The target is UPF0102 protein lpg2994, from Pseudomonadota.

Target sequence: MTQEKGKFAEQLALNYLKENGLALVMQNYHCRLGEIDLIMREGSYLVFVEVRSRSNMNFGGGLASITYEKKQKIIKATSHYMIKYRIQDKFPIRFDVISIDGKSNKITWLKNAFDAGC

Starting nanobody, numbered sequentially along the chain: EVQLVESGGGLVQPGGSLRLSCAASGFSKYDIENIGWVRRAPGKGEELVARINTLFGSTSYADSVKGRFTISADISKNTAYLQMNSLRVEDTAVYYCAKIDNIGSPDDYDFAYWGQGTLVTVSS

Predicted starting complex, target first:
């Protein structure tokens, strides 16, 4: 996905989540271990959101295409974020996925799409 | 819809004190966790005078107000405060609270929502 298309999808996802009552904590967190598209606040939770956009969405396509390696990068970046800002163990966390159909801009929000794995 | 409403402004003599409040309402009460107070005097630009992020437990202040102003937030009341002590004539301005959205780091941000402002006048 090009940077321009990724920025558009992230803005759609951000607006959608704000309309659903979530507050933005930080957008586009990067470290050497990976990156996090959106970090949101919902109730007591910190919600780490991966945004995906597809030009040709099929059944399960956007959500089913998150590889093990991509999940590990997100989990590692989340751990880095929480340690860097000294918030590990202070909040329950959740990993969500926003999938956006590139043709219709239809948003699918999968809450608790994966866990950190023990 | 998210709304920020400031109150507590007024007329005060130099050396006096005022406490400004910023009440948030709307979709998320956690918007108050990351708030700045910005002031604008007539004919001057905007100055960020104080910031608070309760998630990280951090505050920061402009040099012009350090030691005199204190920012705080009460999440249970969905309200942020600016305690202004030892007020000076140069503190005269319209004071706005604004929700801060961070991009990439705590030092990079935009103001996502603004209140209507409350006037503080300091004169003898």

All structures and effects on binding described here are inferred by computation, and none has been measured.

The starting nanobody is the first reference. Its N102 lies against target M26 and pairs backbones with target Q27, while its S105 grazes target M26 and Y85. What do N102W and S105W, both in CDR3, do together?

Prediction: The mutant is far inferior by the score, and no reliable binding pose emerges. Two large indole rings may crowd the loop where it meets the target strand.

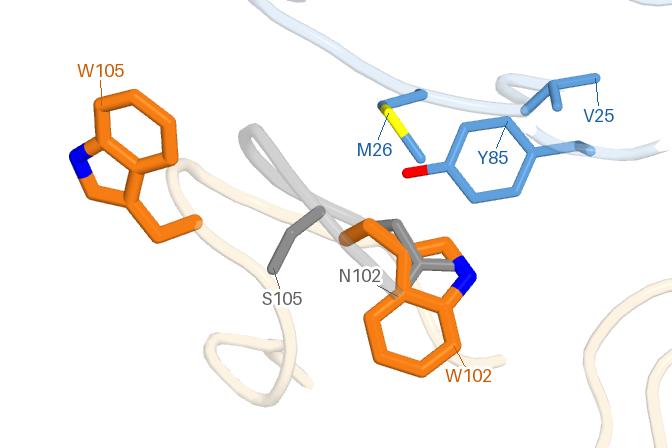
N102W and S105W overlaid on the reference pose near target V25, M26 and Y85, with old side chains gray, new ones orange and target residues blue. Here and below, any dashes link polar atoms that lie close in one sampled model; a bond that most other predictions lack is treated as absent in the text.

D110, in CDR3, has no steady contact with the target. How does D110Y fare?

Prediction: It is about level with the reference and is not kept. Y110 hydrogen-bonds to target Q27, and binder I103 settles against the same residue, but these added contacts bring no evident benefit.

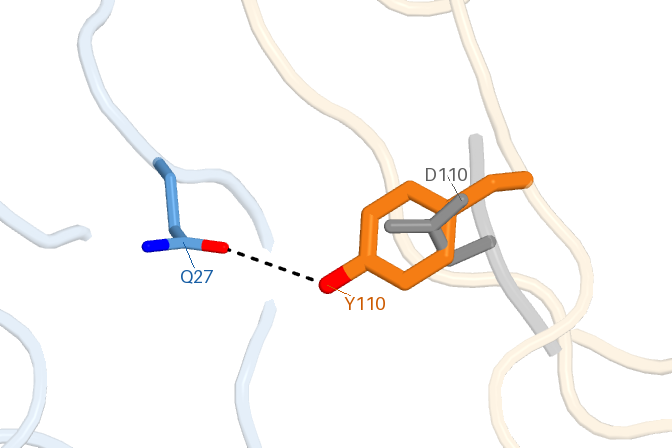
D110Y beside target Q27.

In CDR1, F27 rests on target K18, E19 and G21, and E33 forms a salt bridge with target R41. What follows from F27L plus E33I?

Prediction: By the score, this pair is far inferior. The nanobody cannot be placed with confidence. Isoleucine cannot pair with arginine's charge, a plausible cause, though F27L may contribute.

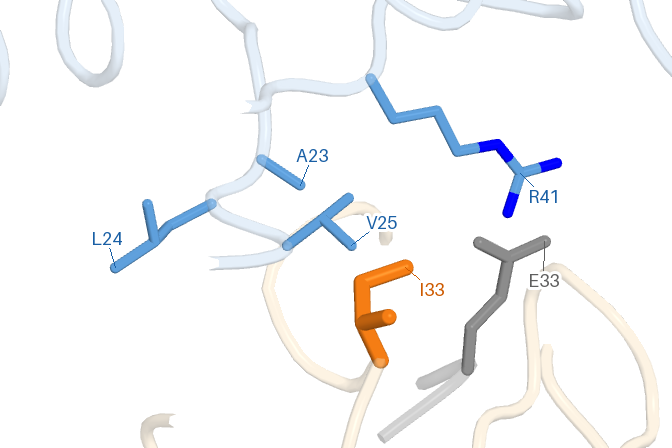
E33I with target A23, L24, V25 and R41.

P106, in CDR3, sits against target M26 and Y85. What is the effect of P106F?

Prediction: This single mutation makes the design far inferior and leaves its pose uncertain. Proline's compact, rigid ring may shape the loop, or phenylalanine may simply be too large here.

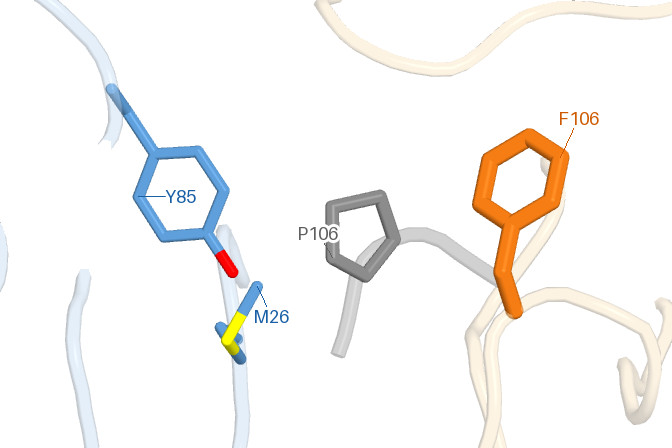
P106F overlaid on the reference pose near target M26 and Y85.

Binder E33 pairs with target R41, and A112 in CDR3 only brushes target K18. How does a mutant with E33W and A112W compare?

Prediction: It is far inferior by the score, with no dependable pose. The lost charge, the added bulk or both could be responsible.

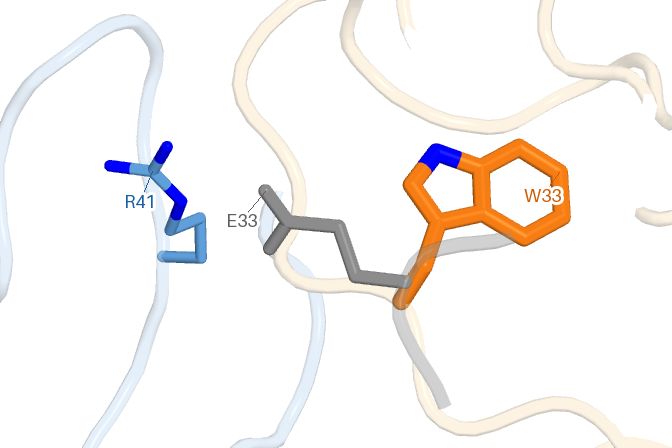
E33W overlaid on the reference pose near target R41.

What happens when E33F changes the partner of target R41, and S105D changes the serine that skims target M26 and Y85?

Prediction: The result is far inferior to the reference, and its position on the target is unresolved. A carboxylate leaves an arginine and another appears near largely nonpolar side chains, and either change could be costly.

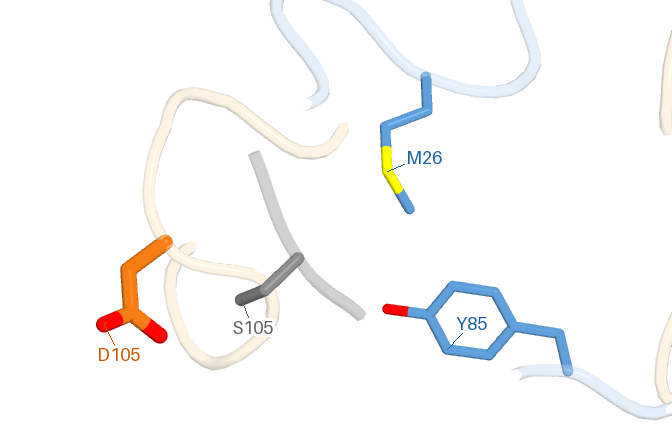
S105D overlaid on the reference pose near target M26 and Y85.

Binder E33 bridges to target R41, while binder N102 meets target M26 and the backbone of Q27. What comes of E33L with N102L?

Prediction: The two leucines give a far inferior design by the score. No trustworthy pose is found. Losing the salt bridge is a reasonable suspect, but this mutant cannot separate the two effects.

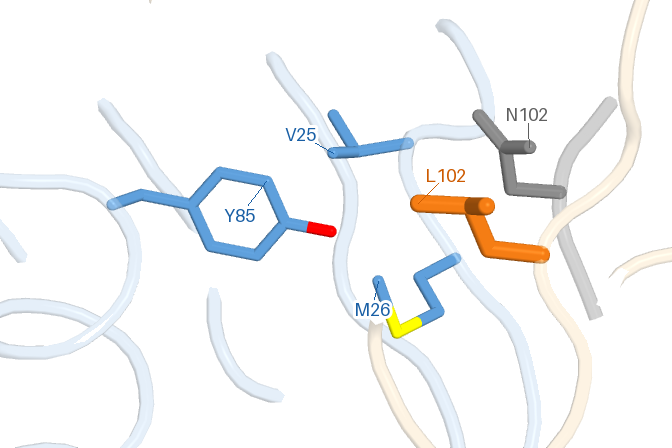
N102L with target V25, M26 and Y85.

In CDR3, S105 lightly touches target M26 and Y85, as Y113 does target K18. How do S105T and Y113I fare together?

Prediction: They are far inferior, with no settled pose. Such faint original contacts do not explain so large an effect.

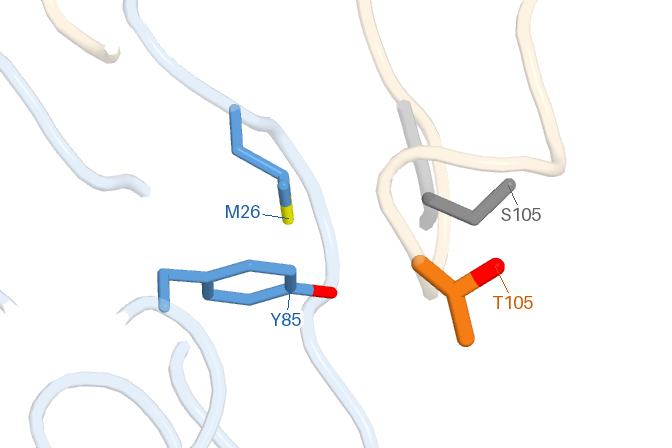
S105T beside target M26 and Y85.

D101, in CDR3, forms a salt bridge with target K18 and leans on target L24, whereas binder D110 has no regular partner. What does combining D101E with D110Y do?

Prediction: The mutant is superior by the score and becomes the reference. E101 keeps both contacts, and Y110 only grazes target L24 and Q27. Binder F56 now reaches target I87, binder I103 meets target Q27, and binder Y113 hydrogen-bonds to target K18, while binder K99 loses its bond to the target L24 backbone. Since D110Y alone made little difference, glutamate's longer reach probably helps, perhaps in concert with Y110.

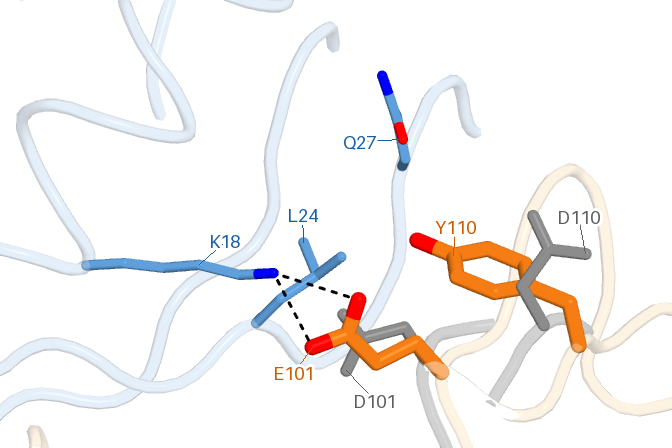
D101E and D110Y with target K18, L24 and Q27.

E33D shortens the acid facing target R41, and N102V puts a branched side chain where asparagine meets target M26 and Q27. What is the result?

Prediction: By the score, the pair is inferior. Both positions keep their contacts, but binder S28, L55 and I103 lose their packing against target A23, L46 and Q27, respectively. Holding the salt bridge with a shorter acid, or accommodating valine, may shift the loops.

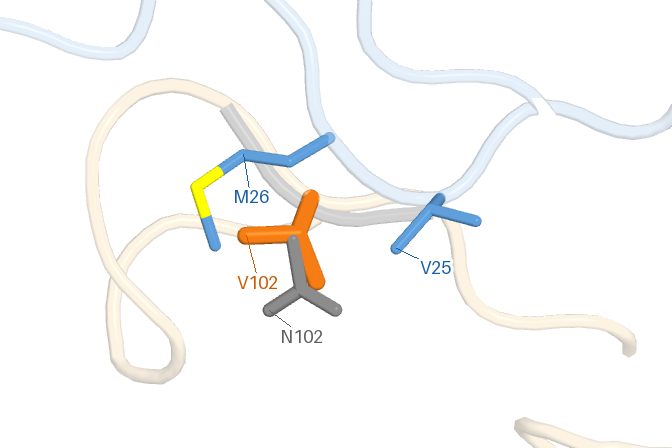
N102V beside target V25 and M26.

Binder E33 pairs with target R41, and F56 in CDR2 lies against target Y85 and I87. How does E33Y plus F56I compare?

Prediction: It is inferior to the reference. Y33 trades the salt bridge for a hydrogen bond to the target L24 backbone and contact with V25, while I56 retains only target Y85. Binder Y30 gains target S44, but binder F27 loses target K18 and E19, and binder S28 loses target A23. The new contacts apparently cannot replace the charge pair and aromatic packing.

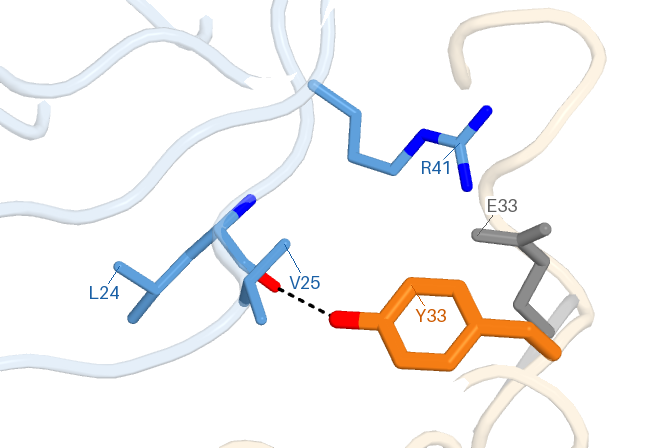
E33Y with target L24, V25 and R41.

Binder S105 skims target M26 and Y85, and binder Y110 skims target L24 and Q27. What do S105T and Y110F do?

Prediction: The design is far inferior by the score and lacks a reliable pose. The contacts offer little explanation, though both S105T mutants fare badly, so branching there may disturb the loop.

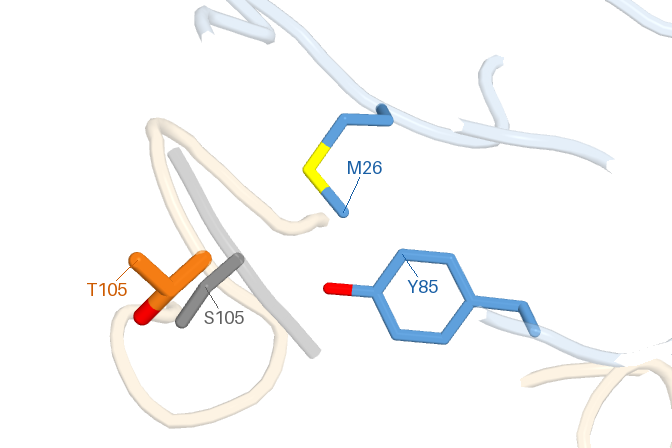
S105T near target M26 and Y85.

L55, in CDR2, nestles among target V25, L46 and F91, and binder N102 lies along target M26 and Q27. What follows from L55F with N102V?

Prediction: A far inferior mutant results, with no clear placement. The hydrophobic patch may fit leucine but lack room for a ring, although valine could share the blame.

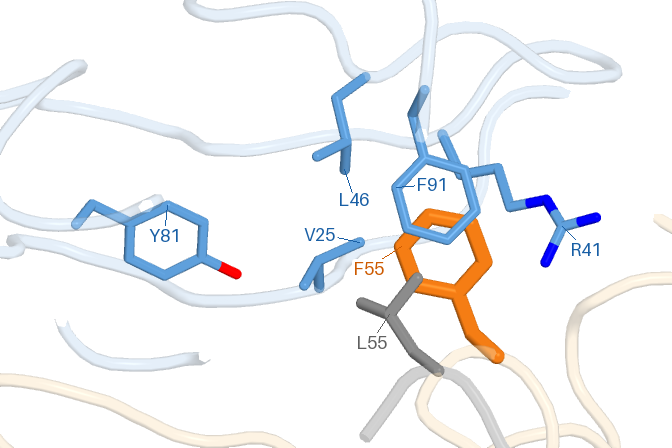
L55F among target V25, R41, L46, Y81 and F91.

In the reference, F27 rests on target K18 and E19, and S105 brushes target M26 and Y85. How do F27L and S105V fare?

Prediction: They are inferior by the score. Both new residues keep the old contacts, which therefore do not explain the decline.

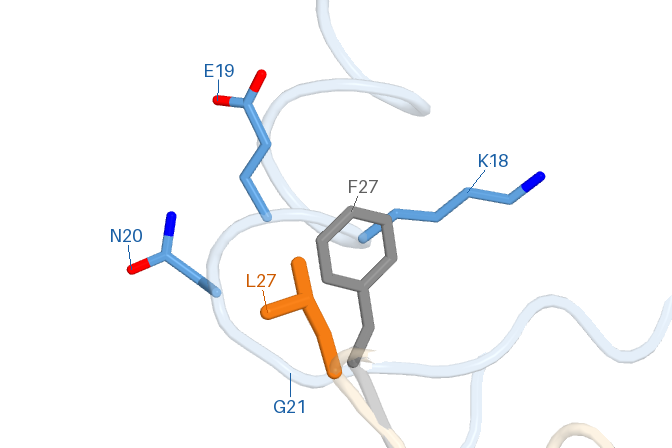
F27L with target K18, E19, N20 and G21.

Binder N102 touches target M26 and pairs backbones with target Q27. What does N102L do alone?

Prediction: By the score it is superior, and it becomes the reference. L102 keeps both interactions, although binder P106 loses contact with target M26. Leucine probably suits the nonpolar methionine better than an amide does. This points to E33L as the trouble in the earlier double-leucine mutant, though the background differed.

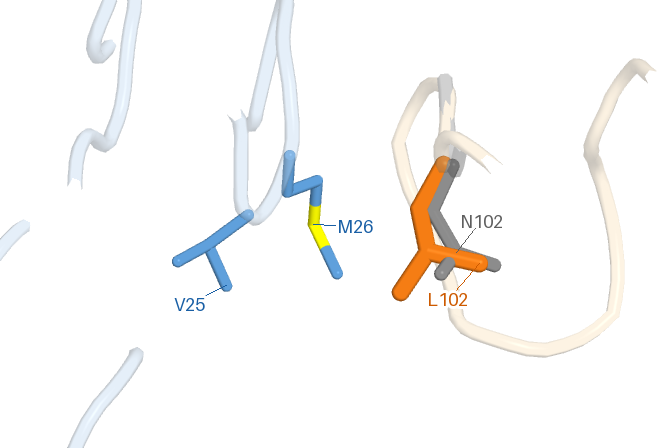
N102L beside target V25 and M26.

Y30, in CDR1, lies against target R41 and G43, and binder L55 against target V25 and F91. What comes of Y30D plus L55F?

Prediction: This combination is far inferior, and no convincing pose appears. A second poor result with L55F supports a size limit there, but the charge introduced at position 30 may also matter.

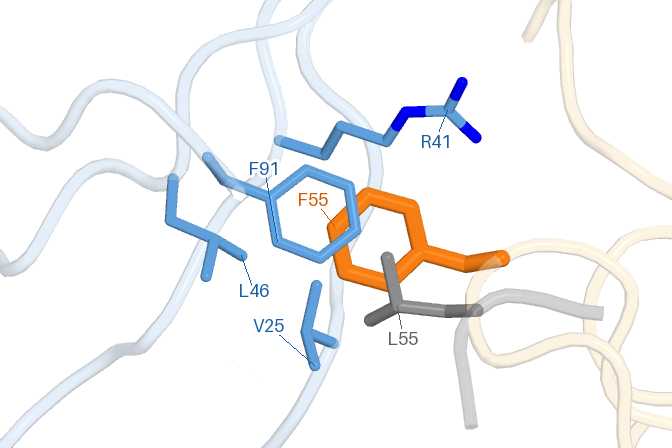
L55F with target V25, R41, L46 and F91.

In CDR1, S28 now only grazes target G21, L22 and A23, while Y30 contacts target R41 and G43. How do S28N and Y30N compare with the reference?

Prediction: The mutant is superior by the score, and both mutations are kept. N28 fits against target G21, L22 and A23 and hydrogen-bonds to the backbones of G21 and L22. N30 stays on target R41 and bonds to the G43 backbone, and binder L102 gains backbone pairing with target V25. Small amides seem suited to these exposed loop backbones, though neither mutation can be credited alone.

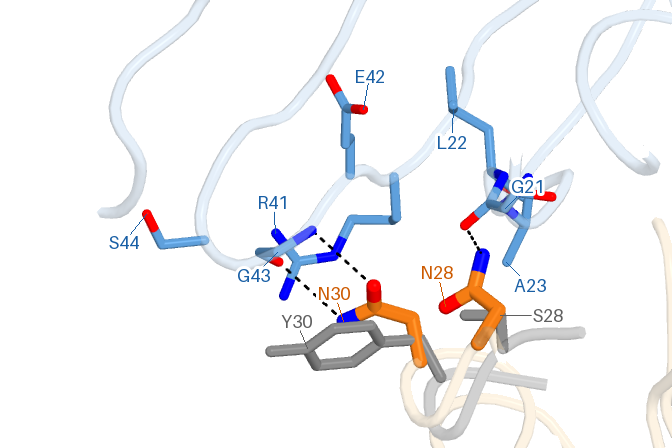
S28N and Y30N with target G21, L22, A23, R41 and G43.

Binder S105 lightly touches target M26 and Y85, and binder P106 rests on that same tyrosine. What happens when S105P and P106A move the proline one position earlier?

Prediction: The design is far inferior by the score, with no reliable pose. Relocating proline's backbone constraint probably reshapes CDR3.

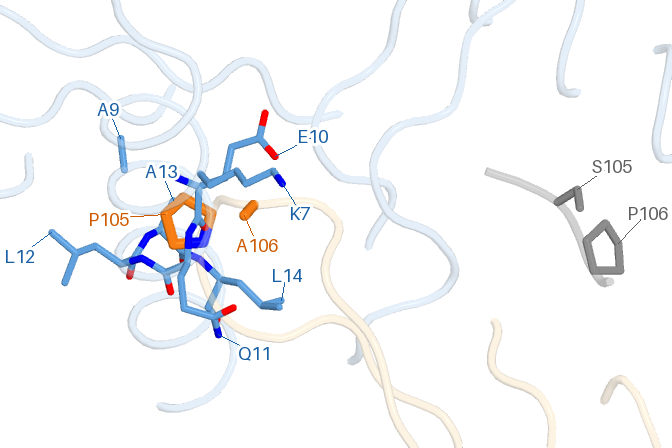
S105P and P106A overlaid on the reference pose, with target K7, E10, Q11 and L14 among the residues drawn.

The best design of the series carries S28N, Y30N, D101E, N102L and D110Y. It is far superior to the start by the score, and its interface is predicted with confidence.

Its sequence: EVQLVESGGGLVQPGGSLRLSCAASGFNKNDIENIGWVRRAPGKGEELVARINTLFGSTSYADSVKGRFTISADISKNTAYLQMNSLRVEDTAVYYCAKIELIGSPDDYYFAYWGQGTLVTVSS

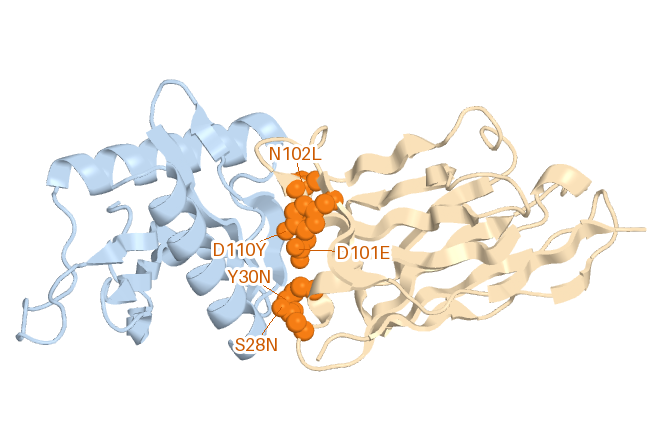
The whole final complex, with the target pale blue, the binder pale orange and side chains that differ from the start as orange spheres.

The predictions favor a binder whose CDR3 pairs backbones with the target strand at V25 and Q27, through binder positions 102 and 104. Around that pairing they favor glutamate at 101 for target K18, leucine at 102 for target M26, and proline at 106 against target Y85. Tyrosine at 110 shows no benefit on its own.

In CDR1, the favored residues are asparagines at 28 and 30 for the target's loop backbones, phenylalanine at 27, and glutamate at 33 for target R41. In CDR2, leucine at 55 and phenylalanine at 56 cover the hydrophobic surface that includes target V25, Y81, Y85, I87 and F91.

The predictions argue against replacing binder P106 and, less directly, against changing binder E33, enlarging S105 or putting a ring at 55. Every mutant with one of those three changes is inferior, but each also carries a second mutation, so the individual costs remain uncertain.